Researcher: This site on a nucleotidyltransferase substrate-binding protein from Aquificota mixes lysines, arginines and glutamates with aromatic and aliphatic side chains. How does a minibinder cover such a surface without stranding charges away from water?

The target sequence is: MEKFARSFERFKKAYRKFEEVVNNPFLPDIFKDEFLIEITTKRFEYTYEALWKTIKEFLRLRGLECNSPKSCFKEAFKEGLITTEYEEVIFDMIVLRNNLVHVYDEEMAKEIYSKIEQDKFLKAFKTIINKIEEIIQNGV

The starting binder is: QEEEEYAKKMLSEAQEEVEEYEEEPDDDDDDEFDEMEKPFFKDLIYILEEALMQLEKKKSFKFQ

This is the structural model for those sequences.
Amino acid sequence: MEKFARSFERFKKAYRKFEEVVNNPFLPDIFKDEFLIEITTKRFEYTYEALWKTIKEFLRLRGLECNSPKSCFKEAFKEGLITTEYEEVIFDMIVLRNNLVHVYDEEMAKEIYSKIEQDKFLKAFKTIINKIEEIIQNGV
Amino acid sequence: QEEEEYAKKMLSEAQEEVEEYEEEPDDDDDDEFDEMEKPFFKDLIYILEEALMQLEKKKSFKFQ
Repeated sequence: MEKFARSFERFKKAYRKFEEVVNNPFLPDIFKDEFLIEITTKRFEYTYEALWKTIKEFLRLRGLECNSPKSCFKEAFKEGLITTEYEEVIFDMIVLRNNLVHVYDEEMAKEIYSKIEQDKFLKAFKTIINKIEEIIQNGV
Repeated sequence: QEEEEYAKKMLSEAQEEVEEYEEEPDDDDDDEFDEMEKPFFKDLIYILEEALMQLEKKKSFKFQ
């Protein structure tokens, strides 16, 4: 219970910080492209990690176990925590997160950056947050 | 000026995030999760420090 609550608060904070970086139109004026790309990708990485760890702790409250992003997302779909309309977005997150481990040049980093700032990822994070809050309100 | 202050704000927030993990020990023995999070924030702090240093260097650099 306490692990889940702590994890969920971290995930919500991670989402807010990521959303601020993606939606602030003045950041390109503040930071050189290199730094903006790195800041944004770090916030995405952390938000992604916080998401699947929160799902892990949520599932644990229901007696379910998962120990990887893919397995946790799979169980989340089965449990209805994430609806199937987000399957493609979740798959894209997994692919993009893996690509960030293997970034080899500036052009690849810029390509990944342009993808992770798309609104569909922010919407997916927010939708999952709202679903979890709904479940908590209704009787976790 | 405003740019520099905003970047300093982001750095301060990242430093606070690291302190939050240290100040609230994850007493639940979830060491694997903490090990992943701390490197992310340390990397973010390093990036922001480099960016601030370049903003300060650019500000003081002059062509005569």

Modeller: Mutations probe that, each design being compared with the reference, the best so far. All structures and binding changes here are computed predictions, not laboratory measurements. The starting binder has no reliable placement on the target, so its residues have no contacts to describe.

Researcher: What does D26Q do, in a binder loop?

Modeller: It is computed to be neutral and is not kept. Replacing the acid with an amide leaves the placement uncertain.

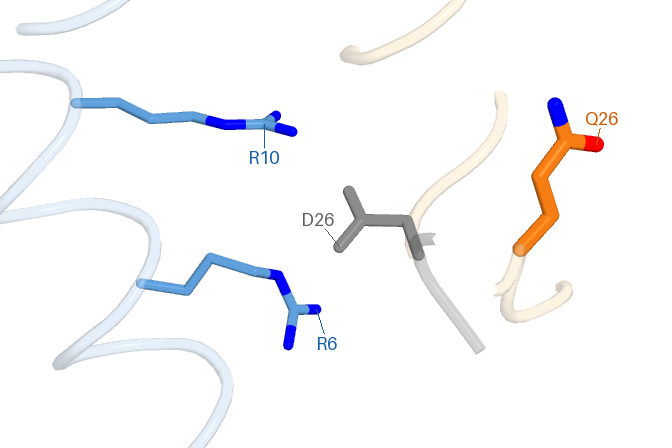
D26Q is shown near target R6 and R10, with the old side chain gray, the new one orange and target residues blue. Only one of the repeated predictions is pictured each time, with dashes for its possible hydrogen bonds; the text follows the consensus of the predictions, so the two can differ.

Researcher: And Y21F, which removes a hydroxyl from the binder's first helix?

Modeller: Predicted binding is about the same, so the reference stays. F21 rests against target R10, but that contact brings no evident advantage.

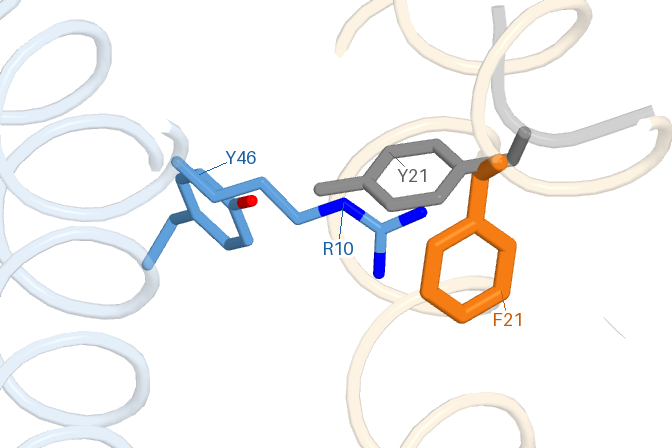
Y21F is shown with target R10 and Y46.

Researcher: L48F/A51M enlarges two side chains in the second helix. How does it fare?

Modeller: The pair is computed to be unfavorable. No dependable pose emerges, so contacts cannot explain the loss.

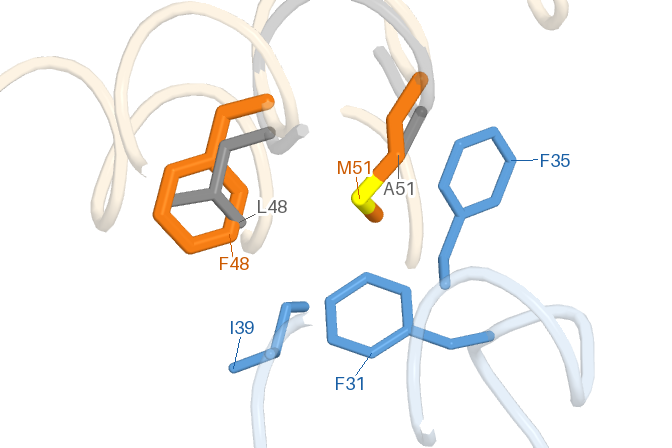
L48F/A51M appears with target F31, F35 and I39.

Researcher: What about E13P, in the first helix?

Modeller: It is predicted to diminish binding, with the docking still unresolved. Proline lacks the backbone hydrogen-bond donor that a helix uses, so it may disturb the fold.

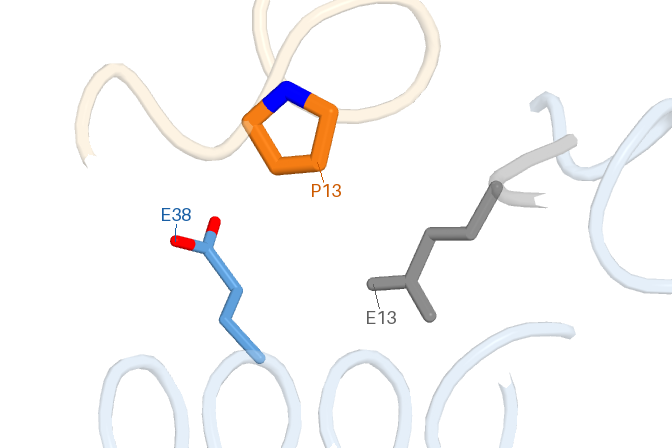
E13P is shown near target E38, with the old binder laid onto the new pose.

Researcher: I47K puts a positive charge on the second helix. What follows?

Modeller: Predicted binding diminishes, and the binder remains unplaced. Losing a branched hydrophobic side chain may be the cost.

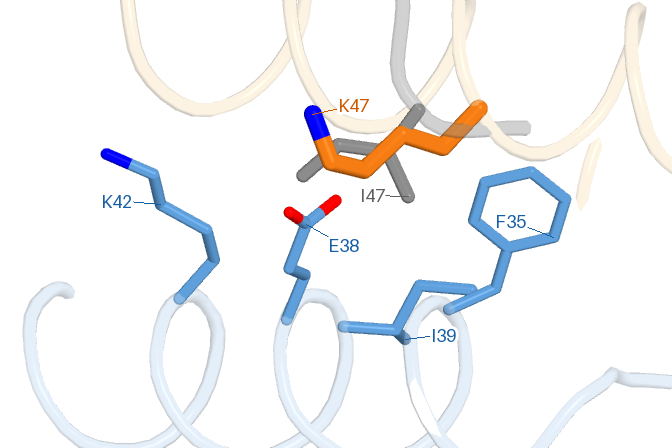
I47K is drawn with target F35, E38, I39 and K42.

Researcher: And arginine there, with a shorter acid in the first helix, as E13D/I47R?

Modeller: That is also computed to be unfavorable, with no trustworthy pose. It fits a preference against positive charge at binder position 47, though E13D could contribute.

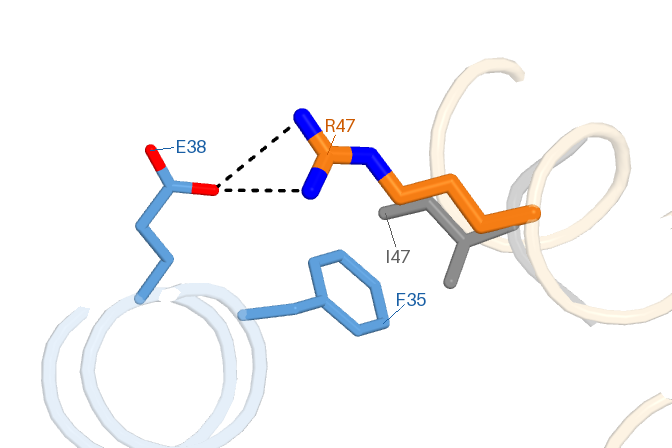
I47R appears near target F35 and E38, with the old binder superposed on the new pose.

Researcher: What happens with two new leucines in the second helix, F40L/Q54L?

Modeller: Predicted binding hardly moves, and the placement stays unclear. The starting binder remains the reference.

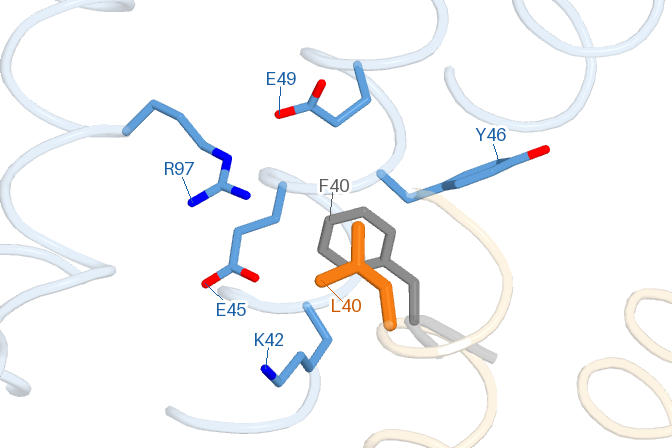
F40L is shown with target K42, E45, Y46 and E49.

Researcher: How about M10I, in the first helix?

Modeller: It is computed to be unfavorable. There are no reliable contacts to interpret, but isoleucine branches near the backbone and may fit less readily than flexible methionine.

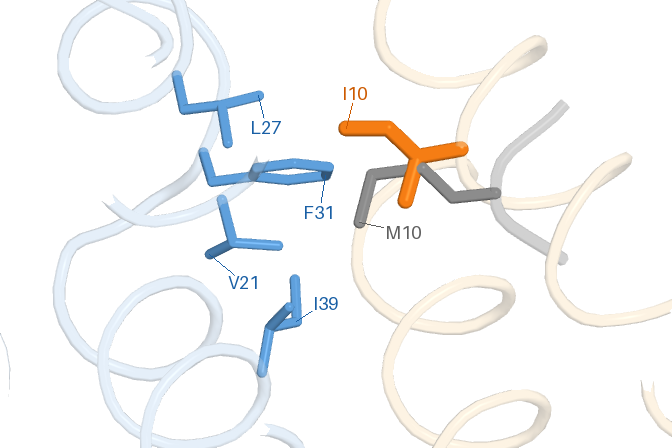
M10I is drawn with target V21, L27, F31 and I39.

Researcher: F41I/Q54W removes one aromatic side chain from the second helix and adds another. What is the result?

Modeller: The pair is computed to be neutral and is set aside. Binder I41 meets target Y46, and W54 lies against target K32 and F35, so plausible contacts alone need not mean improvement.

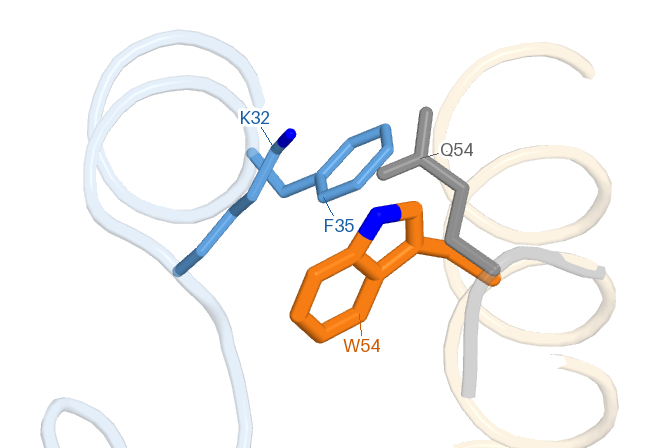
Q54W appears with target K32 and F35.

Researcher: And trimming two second-helix residues, with D30A/L44A?

Modeller: That is predicted to diminish binding, and no clear pose appears. A charge and a hydrophobic side chain go together, so either loss could matter.

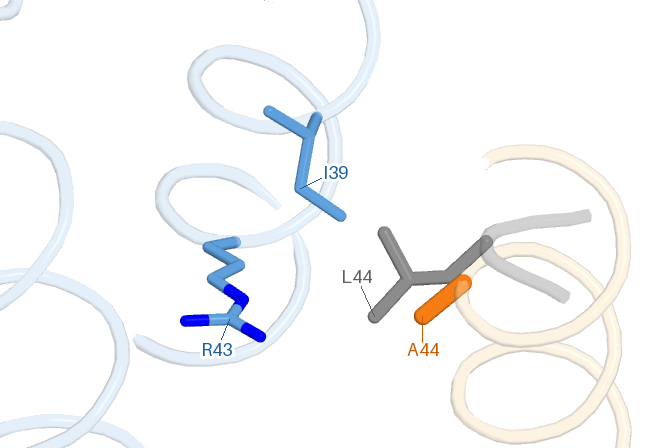
L44A is shown with target I39 and R43.

Researcher: What does E37M do, in the same helix?

Modeller: It is predicted to boost binding and becomes the reference. The binder now has a defined placement, with M37 against target Y46 and E49. Methionine probably suits the tyrosine ring, while glutamate would bring a negative charge near E49.

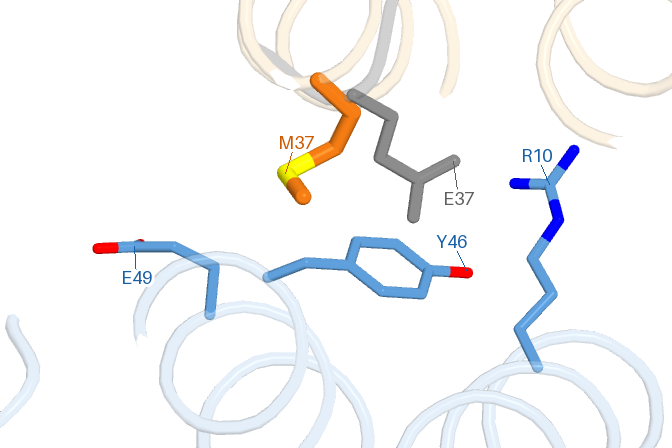
E37M is drawn with target R10, Y46 and E49.

Researcher: In this reference, first-helix residues A7 and M10 both touch target F31. What about A7E/M10Q?

Modeller: It is computed to be strongly unfavorable. The defined pose is lost, plausibly because charged and polar groups make a poor cover for a phenyl ring. The two effects cannot be separated.

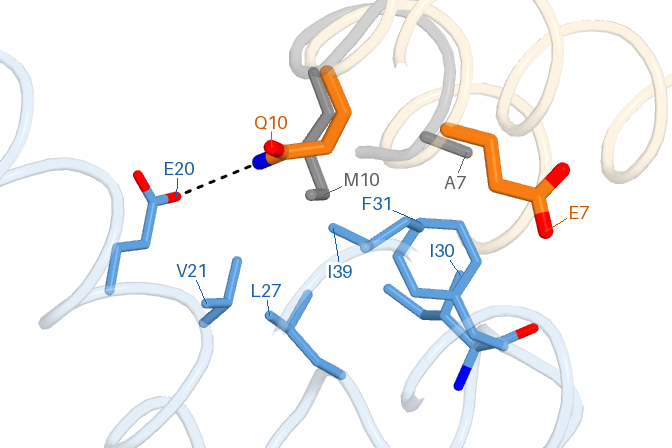
A7E/M10Q appears with target E20, L27, I30 and F31.

Researcher: Binder M37 touches target Y46 and E49, and binder F40 touches E45 and E49. How does M37L/F40R compare?

Modeller: Predicted binding diminishes, and the placement becomes uncertain. Arginine might seem suited to those glutamates, but burying it may be costly, or leucine may lack methionine's reach.

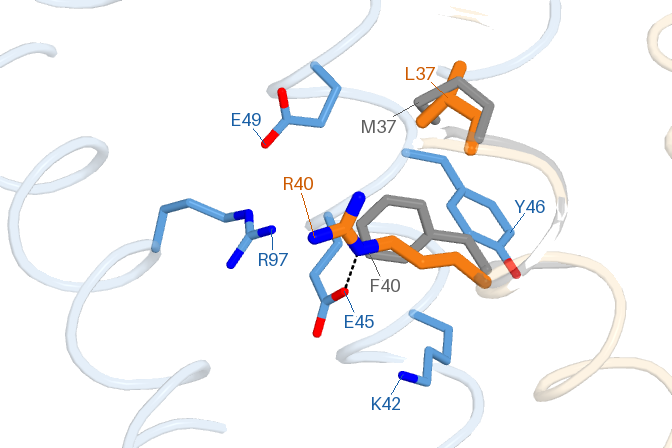
M37L/F40R is shown with target E45, Y46, E49 and R97.

Researcher: E23R/F40I changes that same F40, plus first-helix E23, which has no lasting contact with the target. What happens?

Modeller: The pair is predicted to boost binding greatly and is carried forward. Binder R23 still has no consistent partner, while I40 nestles against target K42, E45 and Y46. Binder Y6, M10 and L44 gain contacts with target F31, I39 and K42, respectively. Binder E3 leaves target F26, and target E20 loses both its salt bridge to binder K9 and its like-charge neighbor, binder E13. A smaller residue at 40 may let the helices seat better, though R23 could help by offsetting the binder's negative charge.

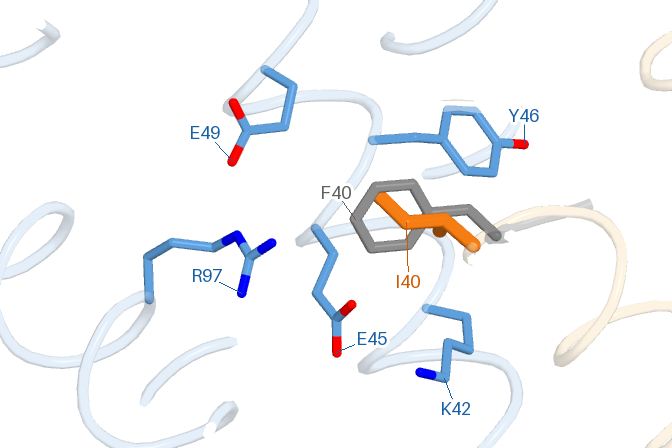
F40I is drawn with target K42, E45, Y46 and E49.

Researcher: Binder A51 now sits against target F31 and F35. What does A51W do?

Modeller: It is predicted to diminish binding sharply. Tryptophan touches the same rings, but binder M10 loses target I39 and binder I47 loses target K42. The added bulk probably wedges the surfaces apart.

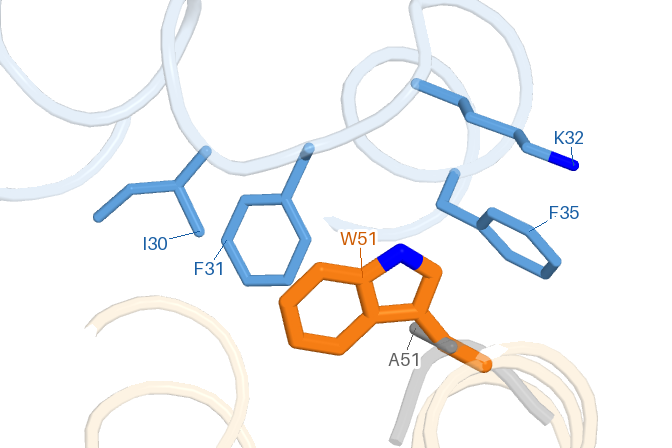
A51W appears with target I30, F31, K32 and F35.

Researcher: And I47Y/A51L, changing that alanine along with I47, which lies against target E38 and K42?

Modeller: This design is computed to be strongly unfavorable. Both positions keep their partners, and Y47 adds a hydrogen bond to E38. However, binder A7 and L48 lose target F31, and binder E13 approaches the like-charged target E20. Crowding again seems likely, from either mutation or both.

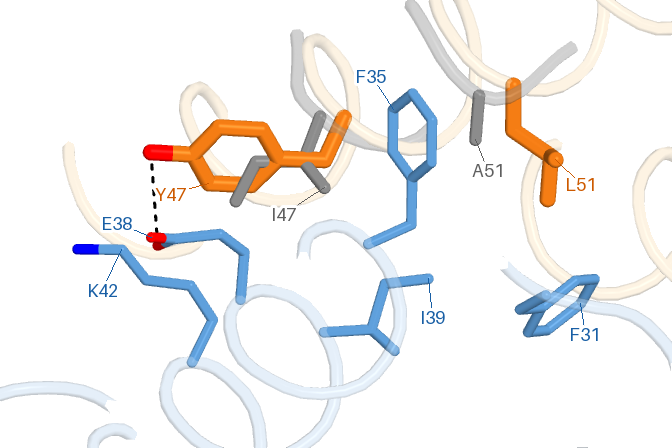
I47Y/A51L is shown with target F31, F35, E38 and K42.

Researcher: In the second helix, F33 touches target E49 and K53, and I40 touches target K42, E45 and Y46. How does F33Y/I40S fare?

Modeller: It is computed to be unfavorable. Y33 keeps the same neighbors, while S40 hydrogen-bonds to K42 and E45 and makes a backbone hydrogen bond with Y46. Salt bridges form elsewhere, but binder Y6, M10 and D43 lose their packing. The new polar bonds may merely replace bonds to water, without repaying the lost hydrophobic contact.

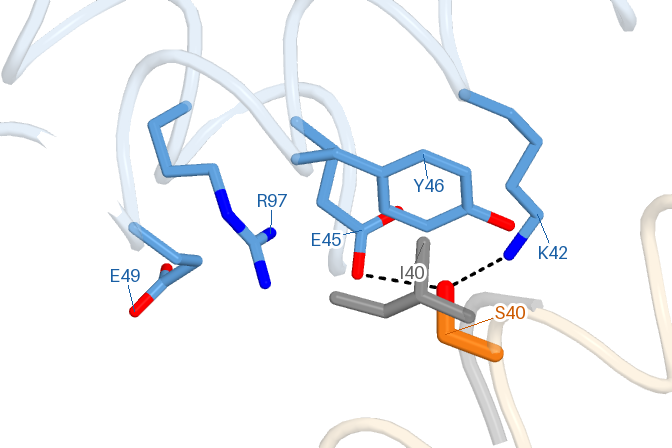
I40S is drawn with target K42, E45 and Y46.

Researcher: Binder F41 touches target Y46, while binder Q54 hydrogen-bonds to target K32 and leans on F35. What about F41L/Q54V?

Modeller: The pair is computed to be favorable and becomes the reference. L41 retains Y46, and V54 retains F35 without the hydrogen bond. Binder E17 trades contact with target K13 for a salt bridge to R43, and binder Y21 hydrogen-bonds to Y46. Against that, binder Y6 and M10 lose some packing, and E13 nears target E20. Smaller hydrophobic side chains may allow a better overall fit, but neither mutation earns the credit alone.

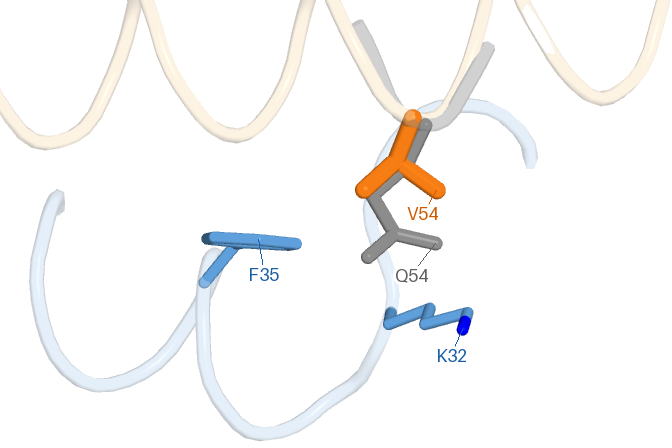
Q54V appears with target K32 and F35.

Researcher: Binder F33 now lies against target W52 and K53. What does F33N do?

Modeller: Predicted binding is essentially unchanged, so the reference stands. N33 keeps both neighbors and hydrogen-bonds to the backbone of target E49. Binder D34 gains a salt bridge to K53 and M37 reaches target R10, while binder Y21 and D29 lose target Y46 and R60, respectively. These shifts may cancel.

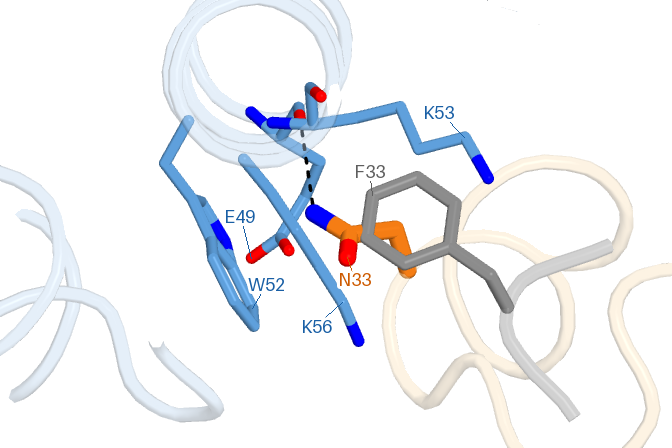
F33N is shown with target E49, W52, K53 and K56.

Researcher: Which design is best overall?

Modeller: The one carrying E23R/E37M/F40I/F41L/Q54V, which together are predicted to boost binding greatly over the start and give a confidently modelled interface.

Its sequence is: QEEEEYAKKMLSEAQEEVEEYEREPDDDDDDEFDEMMKPILKDLIYILEEALMVLEKKKSFKFQ

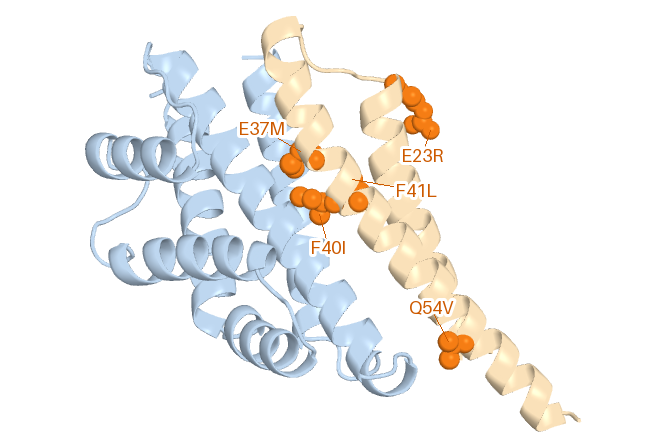
The whole final complex shows the target in pale blue and the binder in pale orange, with side chains that differ from the start as orange spheres.

Researcher: So what does this target want from a binder?

Modeller: The predictions favor modestly sized hydrophobic side chains over two patches. Around target Y46, they favor binder M37, the only gain isolated by a single mutation, with aliphatic I40 and L41. Across target F31, F35 and I39, they favor small A7 and A51, flexible M10, and aliphatic L44, I47, L48 and V54.

Around this core, the modelled interface pairs charges. Binder D26, D27, D29 and D30 face target K3, R6, R10, K53 and R60, while binder E17 pairs with target R43 and binder K9 with target E20. Their individual worth is less clear, and binder position 33 accepts either phenylalanine or asparagine.

The predictions disfavor bulk at binder position 51, positive charge at 47, isoleucine at 10 and proline at 13. Paired mutations also caution against polar or charged residues at 7, 10 and 40. Overall, they favor keeping both helices closely seated over adding a local hydrogen bond at the expense of packing elsewhere.